# Editing a minibinder against ribosomal protein L30

Target, 50S ribosomal protein L30 from a Candidatus Woesearchaeota archaeon: MIAAVLVRGLIGTRAGTRDTLMMLRLRKKHACVILQDNATNRGMLKKSKDFIAYGPVDQSTVDELKKNRKQVNEKPLVFSMAPPRGGYERKGIKKTHAQGGVLGFRKEMNTLLKKMM

Starting binder, 84 residues: GKERLLEEYKELLNSPDEDDRGYAVVRIMMFIRRYKGKVSEEDRKAFKEAYDKANENASSEEVVKLALKILENYGDEVAEFLAQ

Backbone model:
């Protein structure tokens, strides 16, 4: 399973990227979607990498989301998240995770999501 | 222009990276949904069936072939969609 969180606003976003985020059901800042790991979902996530944090998520974290957060869509599962306690990574929402920021792929999403419950 | 956009998506559909192919396939599904009155019912049904099978972790070869046929048969409409 992959989780993706919309971490930036969509103002000035190109139509193709906005269409892709809408297909992912990522409509508002801090929305979190749970997706199957397949080529279409990965393709959409990679194209949207400048607007999202994403990566593998385990079932126990998804179960915690169901208990602690408002679900705004069922298929796929979408949750409305709080801002992360302690904030995002120090270099912020305009840098990739590899650069010390929040954006793009990370090896696991469980840690970030637990801060946003 | 239009010819450059169509060539870009042909390149994605022929990419060795399955995620590039997956993205291009998603864009063709978006086109079919938006322009369903201009795409034949037969072509829409065939593509959707292959799309759903590919998303169920089946081989994506059939949906990629059908996406390439959509680009060939509906190129002007696809290019208009992609330019938006």
């Amino acid at each position: 399973m992959i989780a993706a969180v919309l971490v930036r606003g969509l103002i000035g976003t190109r139509a193709g990227t906005r269409d892709t985020l809408m297909m992912l059901r990522l409509r508002k800042k801090h929305a979190c979607v749970i997706l199957q790991d397949n080529a279409t979902n990965r393709g959409m996530l990679k194209k949207s990498k400048d607007f999202i944090a994403y990566g593998p998520v385990d079932q126990s974290t998804v179960d915690e989301l169901k208990k602690n957060r408002k679900q705004v869509n069922e298929k796929p599962l979408v949750f409305s998240m709080a801002p992360p306690r302690g904030g995002y990574e120090r270099k912020g929402i305009k840098k990739t995770h590899a650069q010390g920021g929040v954006l793009g792929f990370r090896k696991e999403m469980n840690t970030l999501l637990k801060k946003m419950m | 222009g239009k010819e450059r956009l169509l060539e870009e998506y042909k390149e994605l559909l022929n990419s060795p990276d399955e995620d590039d192919r997956g993205y291009a396939v998603v864009r063709i599904m978006m086109f079919i949904r938006r322009y369903k009155g201009k795409v034949s019912e037969e072509d829409r049904k065939a593509f959707k069936e292959a799309y759903d099978k590919a998303n169920e972790n089946a081989s994506s070869e059939e949906v990629v072939k059908l996406a390439l046929k959509i680009l060939e048969n509906y190129g002007d409409e696809v290019a208009e969609f992609l330019a938006q």

The site is mostly helical, with one target stretch carrying A15, G16, D19, T20 and M23, and another running from a loop at Q36–N38 through K47. Binder helix 2 lies across both, while binder N55 on helix 3 hydrogen-bonds to target N38 and T40. Both chains have a D19, so watch which is meant.

All the complexes are models, and every binding outcome is predicted from them rather than measured. Each variant is built on and compared with the current lead, initially the starting binder.

## V78A

V78A is expected to hurt badly. Neither side chain keeps up a contact with the target from this helix 4 position. Elsewhere, binder R27 loses its salt bridge to target D19 and binder N55 its hydrogen bond to target T40, though the contacts don't explain why.

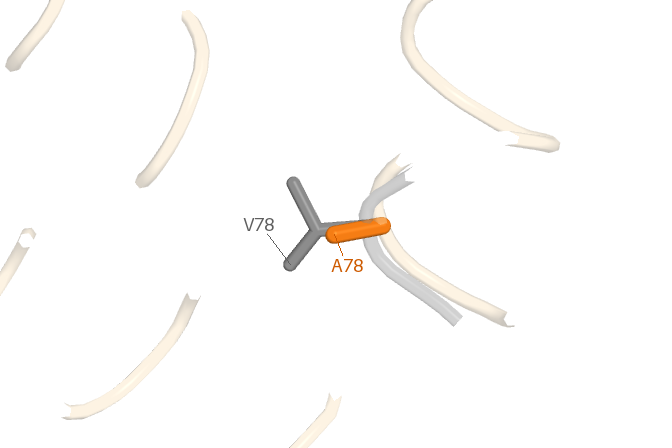
V78A has no target residue close enough to draw; close-ups show old side chains in gray, new ones in orange and target residues in blue. The close-ups each come from a single predicted structure, whose polar contacts are dashed; a bond that most other predictions lack is treated as absent in the text.

## Y23T, M30A, R34K and Q84M

Together, these edits are expected to hurt a great deal, and the binder cannot be placed reliably. In the lead, binder Y23 rests on target G43 and K47, M30 covers target D19 and M23, R34 pairs with target D19, and Q84 grazes target A15. Shrinking two large side chains plausibly removes useful surface, but no edit is isolated.

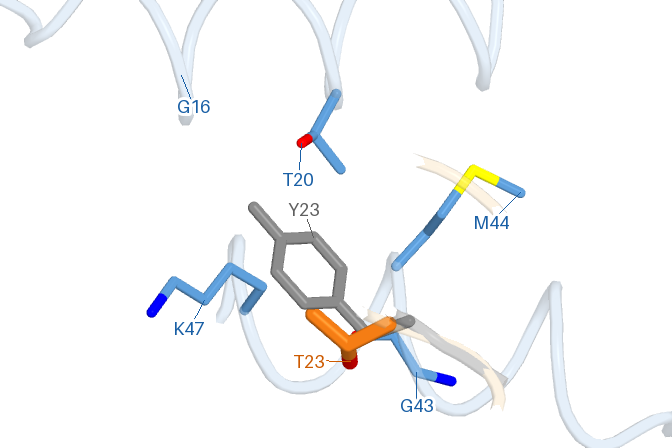
Y23T, overlaid on the lead's pose, with target G16, T20, G43, M44 and K47.

## V26P

Expect V26P to hurt severely. Binder V26 sits against target M23, T40 and M44; with proline, no dependable binding arrangement emerges. Proline lacks the backbone NH that a helix needs, so it probably distorts helix 2.

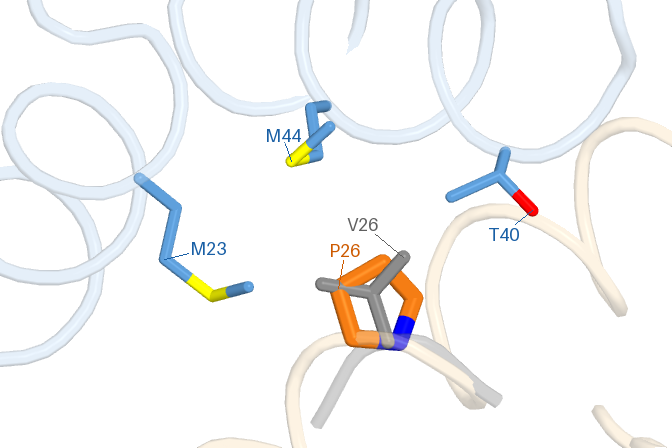
V26P with target M23, T40 and M44.

## R33Q

R33Q is expected to make little difference. Binder R33 only brushes target M23, and glutamine makes no lasting contact. Meanwhile, the salt bridge to target K46 passes from binder D19 to binder D20. Position 33 seems peripheral, and the lead stays.

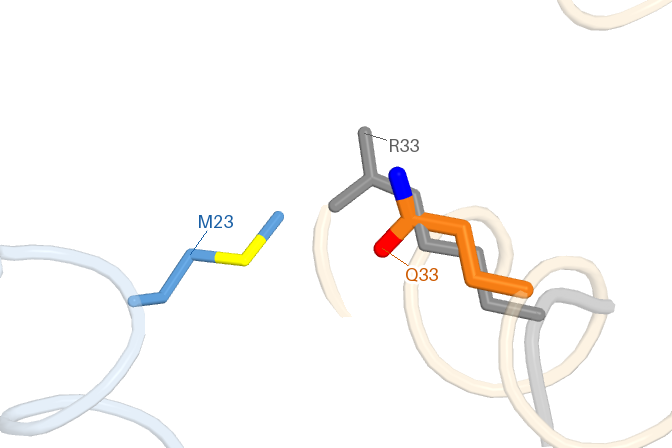
R33Q beside target M23.

## R27N, R33E, R34Q and N55Q

This combination is expected to hurt heavily, leaving the binder's placement uncertain. It removes both binder arginines that pair with target D19, makes peripheral position 33 acidic, and lengthens N55, the partner of target N38 and T40. Losing positive charge opposite an aspartate is a plausible cause, though the edits can't be separated.

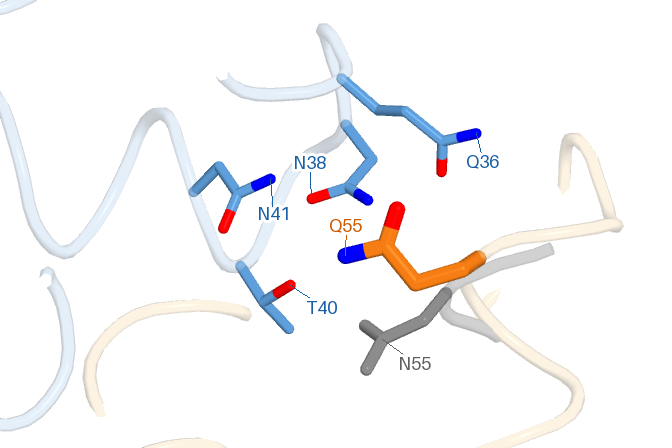
N55Q, superimposed on the lead's pose, with target Q36, N38, T40 and N41.

## D19E

D19E in the binder is expected to hurt. Aspartate lies against target R42 and K46 and forms salt bridges with both. Glutamate keeps only R42, while binder D20 picks up K46. Since the charge is unchanged, I would infer that the shorter side chain fits better between the two basic residues.

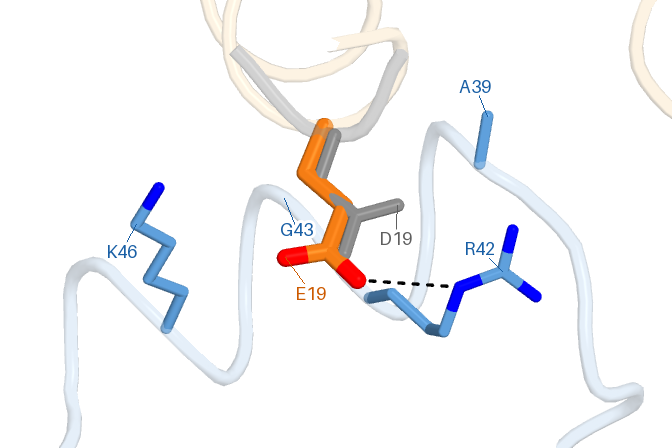
Binder D19E with target A39, R42, G43 and K46.

## E18D, Y23L, V26N and Y51F

The expectation is that this set hurts substantially, with no trustworthy model of the complex. It shortens binder E18, which reaches target A39 and R42, removes the Y23 ring, and takes the hydroxyl off Y51, near target M23 and T40. It also puts a polar amide at position 26, facing two target methionines. Any of these could contribute.

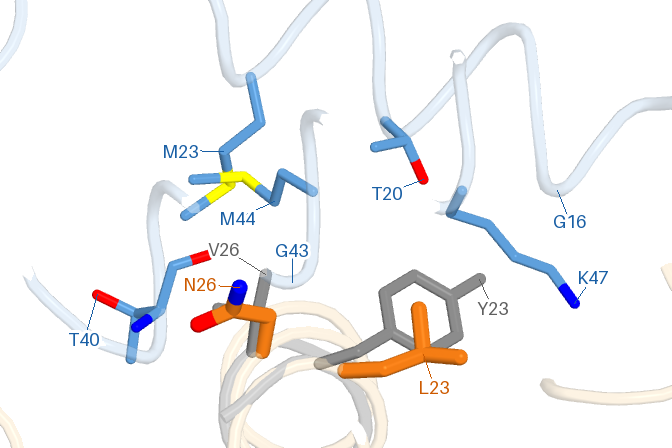
V26N and Y23L, overlaid on the lead's pose, with target G16, T20, M23, T40, G43, M44 and K47.

## D17N, V26E, R33G and R34H

These edits are expected to hurt sharply, and the binder finds no clear placement. Binder D17 and R33 only skim the target in the lead, whereas V26 meets its methionines and R34 pairs with its D19. Burying a charge at 26, losing that arginine and putting flexible glycine in a helix are all suspects.

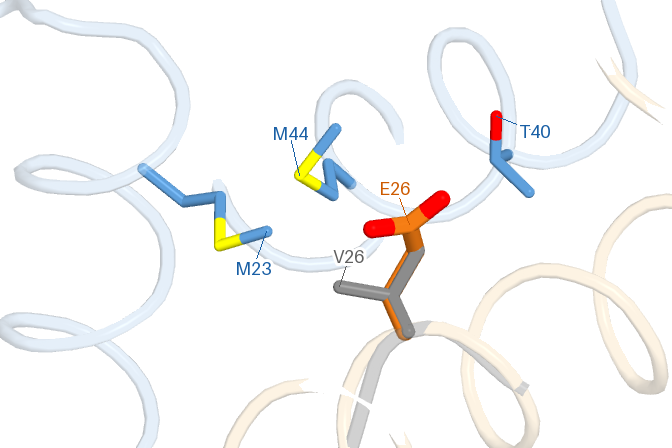
V26E, set onto the lead's pose, with target M23, T40 and M44.

## D19E, R27E, M30K and N55E

This variant is expected to hurt considerably, and its docking is unresolved. Besides repeating D19E, it puts an acid opposite target D19 at position 27, a charge against target M23 at 30, and a longer, charged side chain at hydrogen-bonding position 55. Repulsion and buried charge are plausible, but neither is tested alone.

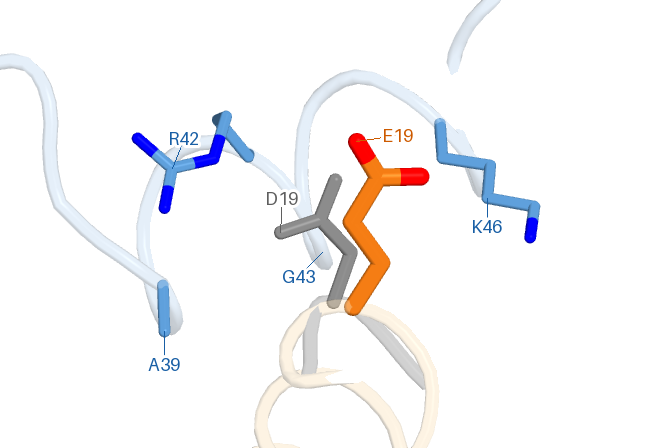
Binder D19E with target A39, R42, G43 and K46.

## V26A

V26A is expected to help, and it becomes the current lead. Where valine touches target M23, T40 and M44, alanine touches only M44. Its neighbors make new contacts, however: binder Y23 with target M44, M29 with target M23, and N55 more closely with target N38. A smaller side chain that also suits a helix may let the surfaces settle together.

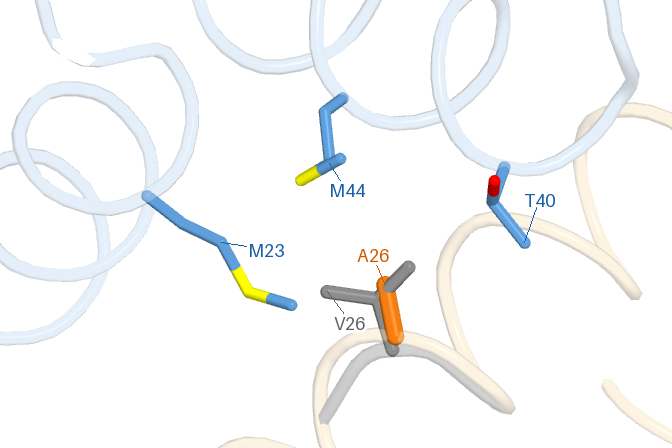
V26A with target M23, T40 and M44.

## D19L

On the new lead, binder D19L is expected to hurt. Leucine still leans on target R42, but forms neither salt bridge and loses touch with target K46, which pairs with binder D17 instead. Taken with D19E, this suggests that both charge and length matter here.

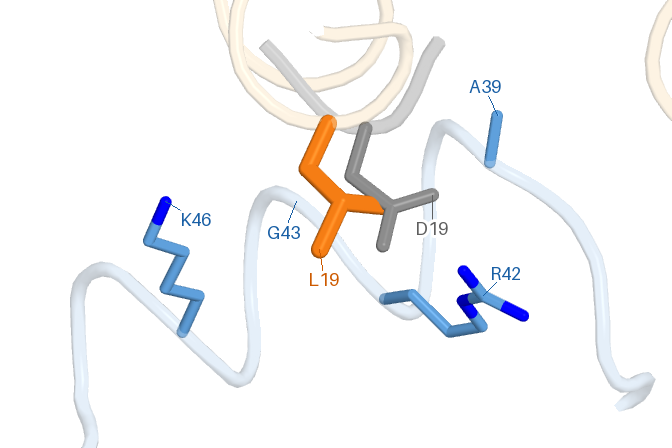
Binder D19L with target A39, R42, G43 and K46.

## E18Q

E18Q is expected to leave binding much as it is. Glutamine stays against target A39 but gives up the salt bridge to target R42, and binder N55 eases away from target N38. That bridge looks dispensable, perhaps because binder D19 also pairs with R42. The lead keeps E18.

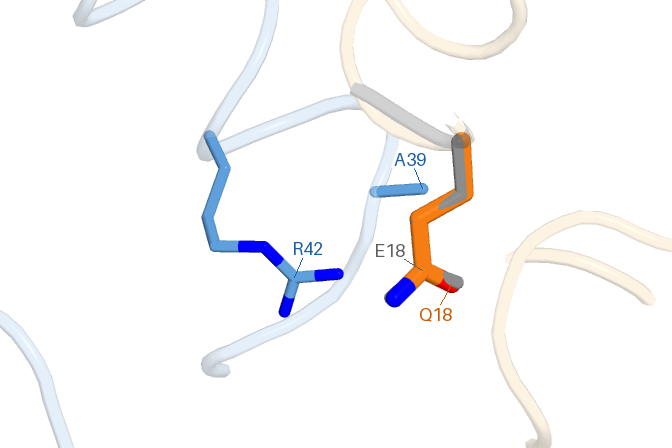
E18Q with target A39 and R42.

## R27V

The prediction for R27V is that it hurts. Binder R27 forms a salt bridge with target D19, while short, uncharged valine makes no sustained target contact. Binder R34 apparently cannot make up the difference.

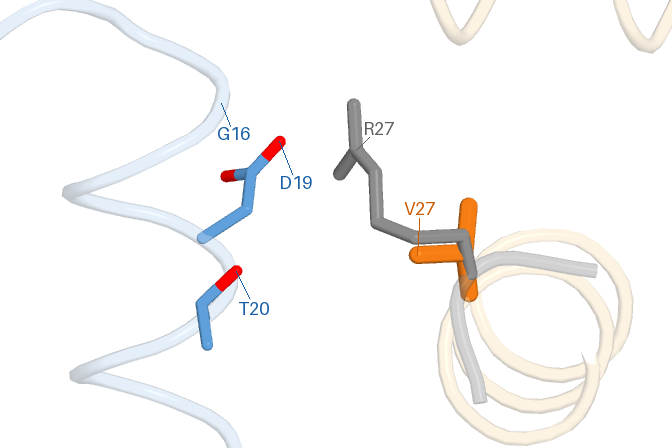
R27V with target G16, D19 and T20.

## D19Y, R27Y, R34H and N55Q

As a group, these are expected to hurt greatly, and no convincing complex forms. They replace the binder's aspartate facing target R42 and K46, both arginines facing target D19, and the asparagine at target N38 and T40. That fits the single edits at 19 and 27, without showing which change matters most.

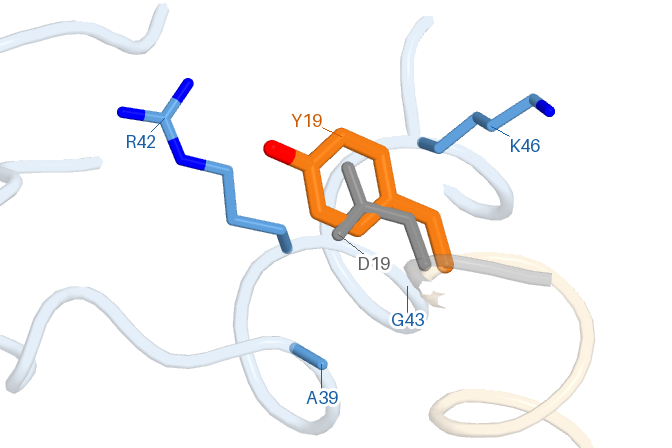
Binder D19Y with target A39, R42, G43 and K46.

## Y23F, M30P, Y51F and E56A

This set is expected to hurt a lot, with the binder's position left in doubt. Binder M30 covers target D19, T20 and M23 in the lead, so proline could both remove that surface and kink helix 2. It isn't isolated, though: Y23 and Y51 also lose their hydroxyls, and E56, which has no regular target partner, is trimmed.

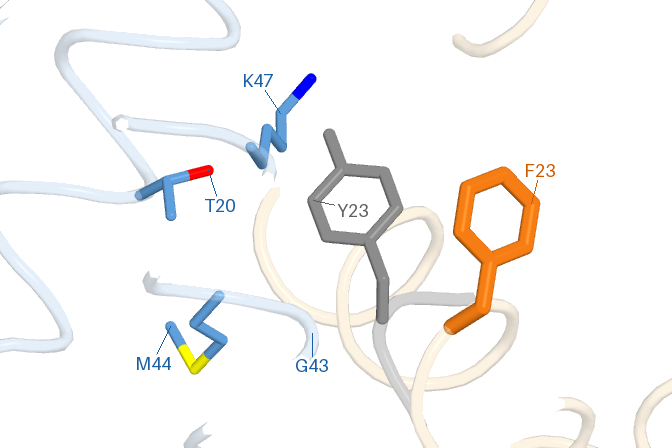
Y23F with target T20, G43, M44 and K47.

## Y51F

By itself, Y51F is expected to neither help nor hurt appreciably. Binder Y51 only grazes target M23 and T40, whereas the less polar phenylalanine sits against both. Binder N55 loses its snug contact with target N38, possibly offsetting that gain. The lead is unchanged.

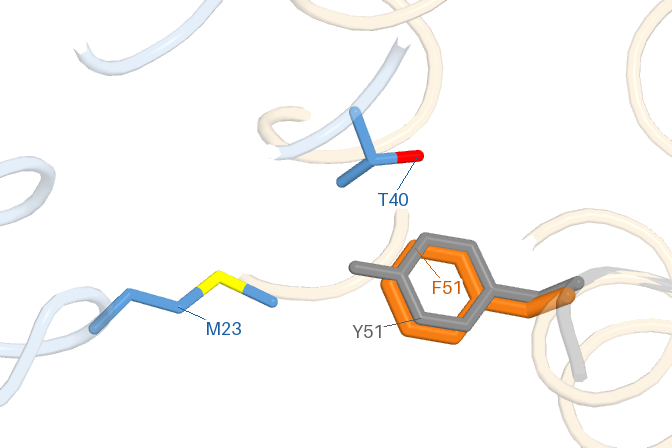
Y51F with target M23 and T40.

## K36R, Y51F, S60Q and V78A

This combination is expected to help, and all its edits carry forward. Binder F51 again meets target M23 and T40, Q60 newly brushes target A39, and N55 again loosens against target N38. Binder positions 36 and 78 have no persistent target contact before or after.

The contacts don't explain the gain, and no single edit can claim it. Y51F alone is neutral, and V78A alone is expected to hurt the starting binder badly, so context seems to matter.

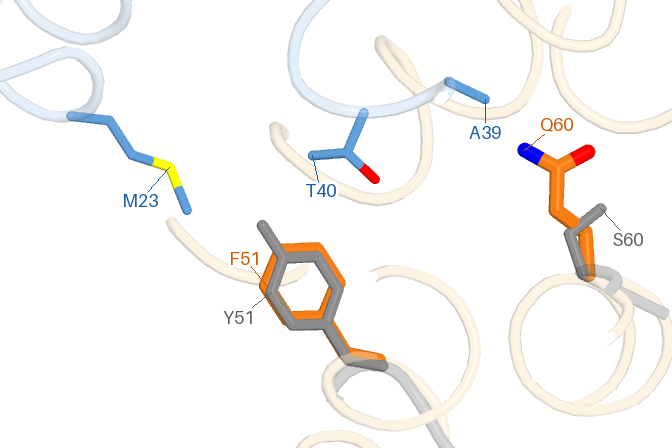
Y51F and S60Q with target M23, A39 and T40.

## The best design overall

The best design carries V26A, K36R, Y51F, S60Q and V78A. It is predicted to bind far better than the start, and its interface is modeled with confidence.

Final binder: GKERLLEEYKELLNSPDEDDRGYAVARIMMFIRRYRGKVSEEDRKAFKEAFDKANENASQEEVVKLALKILENYGDEAAEFLAQ

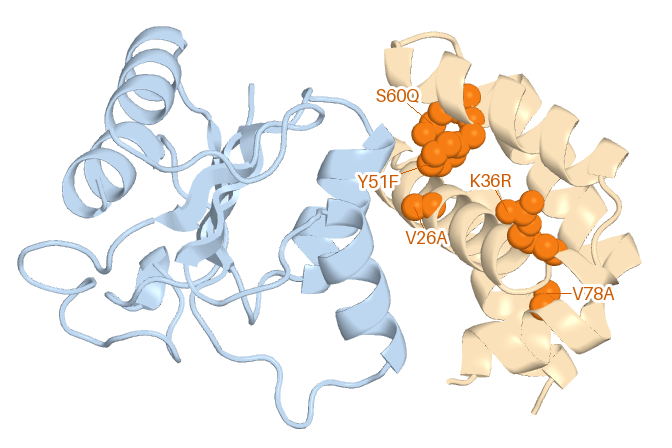
The final complex, with the target pale blue, the binder pale orange and side chains that differ from the start as orange spheres.

## What this target wants from a binder

The predictions favor an intact helix 2 with opposite charges flanking a mostly nonpolar center. The clearest preferences are for aspartate at binder 19, between target R42 and K46, arginine at binder 27, opposite target D19, and alanine at binder 26, against target M44.

Around these, the favored model places binder Y23 over target G43, M44 and K47, binder M29, M30 and F51 around target M23, and binder R34 at target D19. Binder N55 hydrogen-bonds to target T40 and through backbone contacts to target Q36 and N38. Positions 23, 30, 34 and 55 change only in groups and 29 never does, so their individual needs are less certain. Glutamine at 18 or 33 and either tyrosine or phenylalanine at 51 appear tolerated.

The predictions argue against proline in helix 2, a longer or uncharged side chain at binder 19, and losing the arginine at 27. More tentatively, they also disfavor polar or charged residues facing the target's methionines.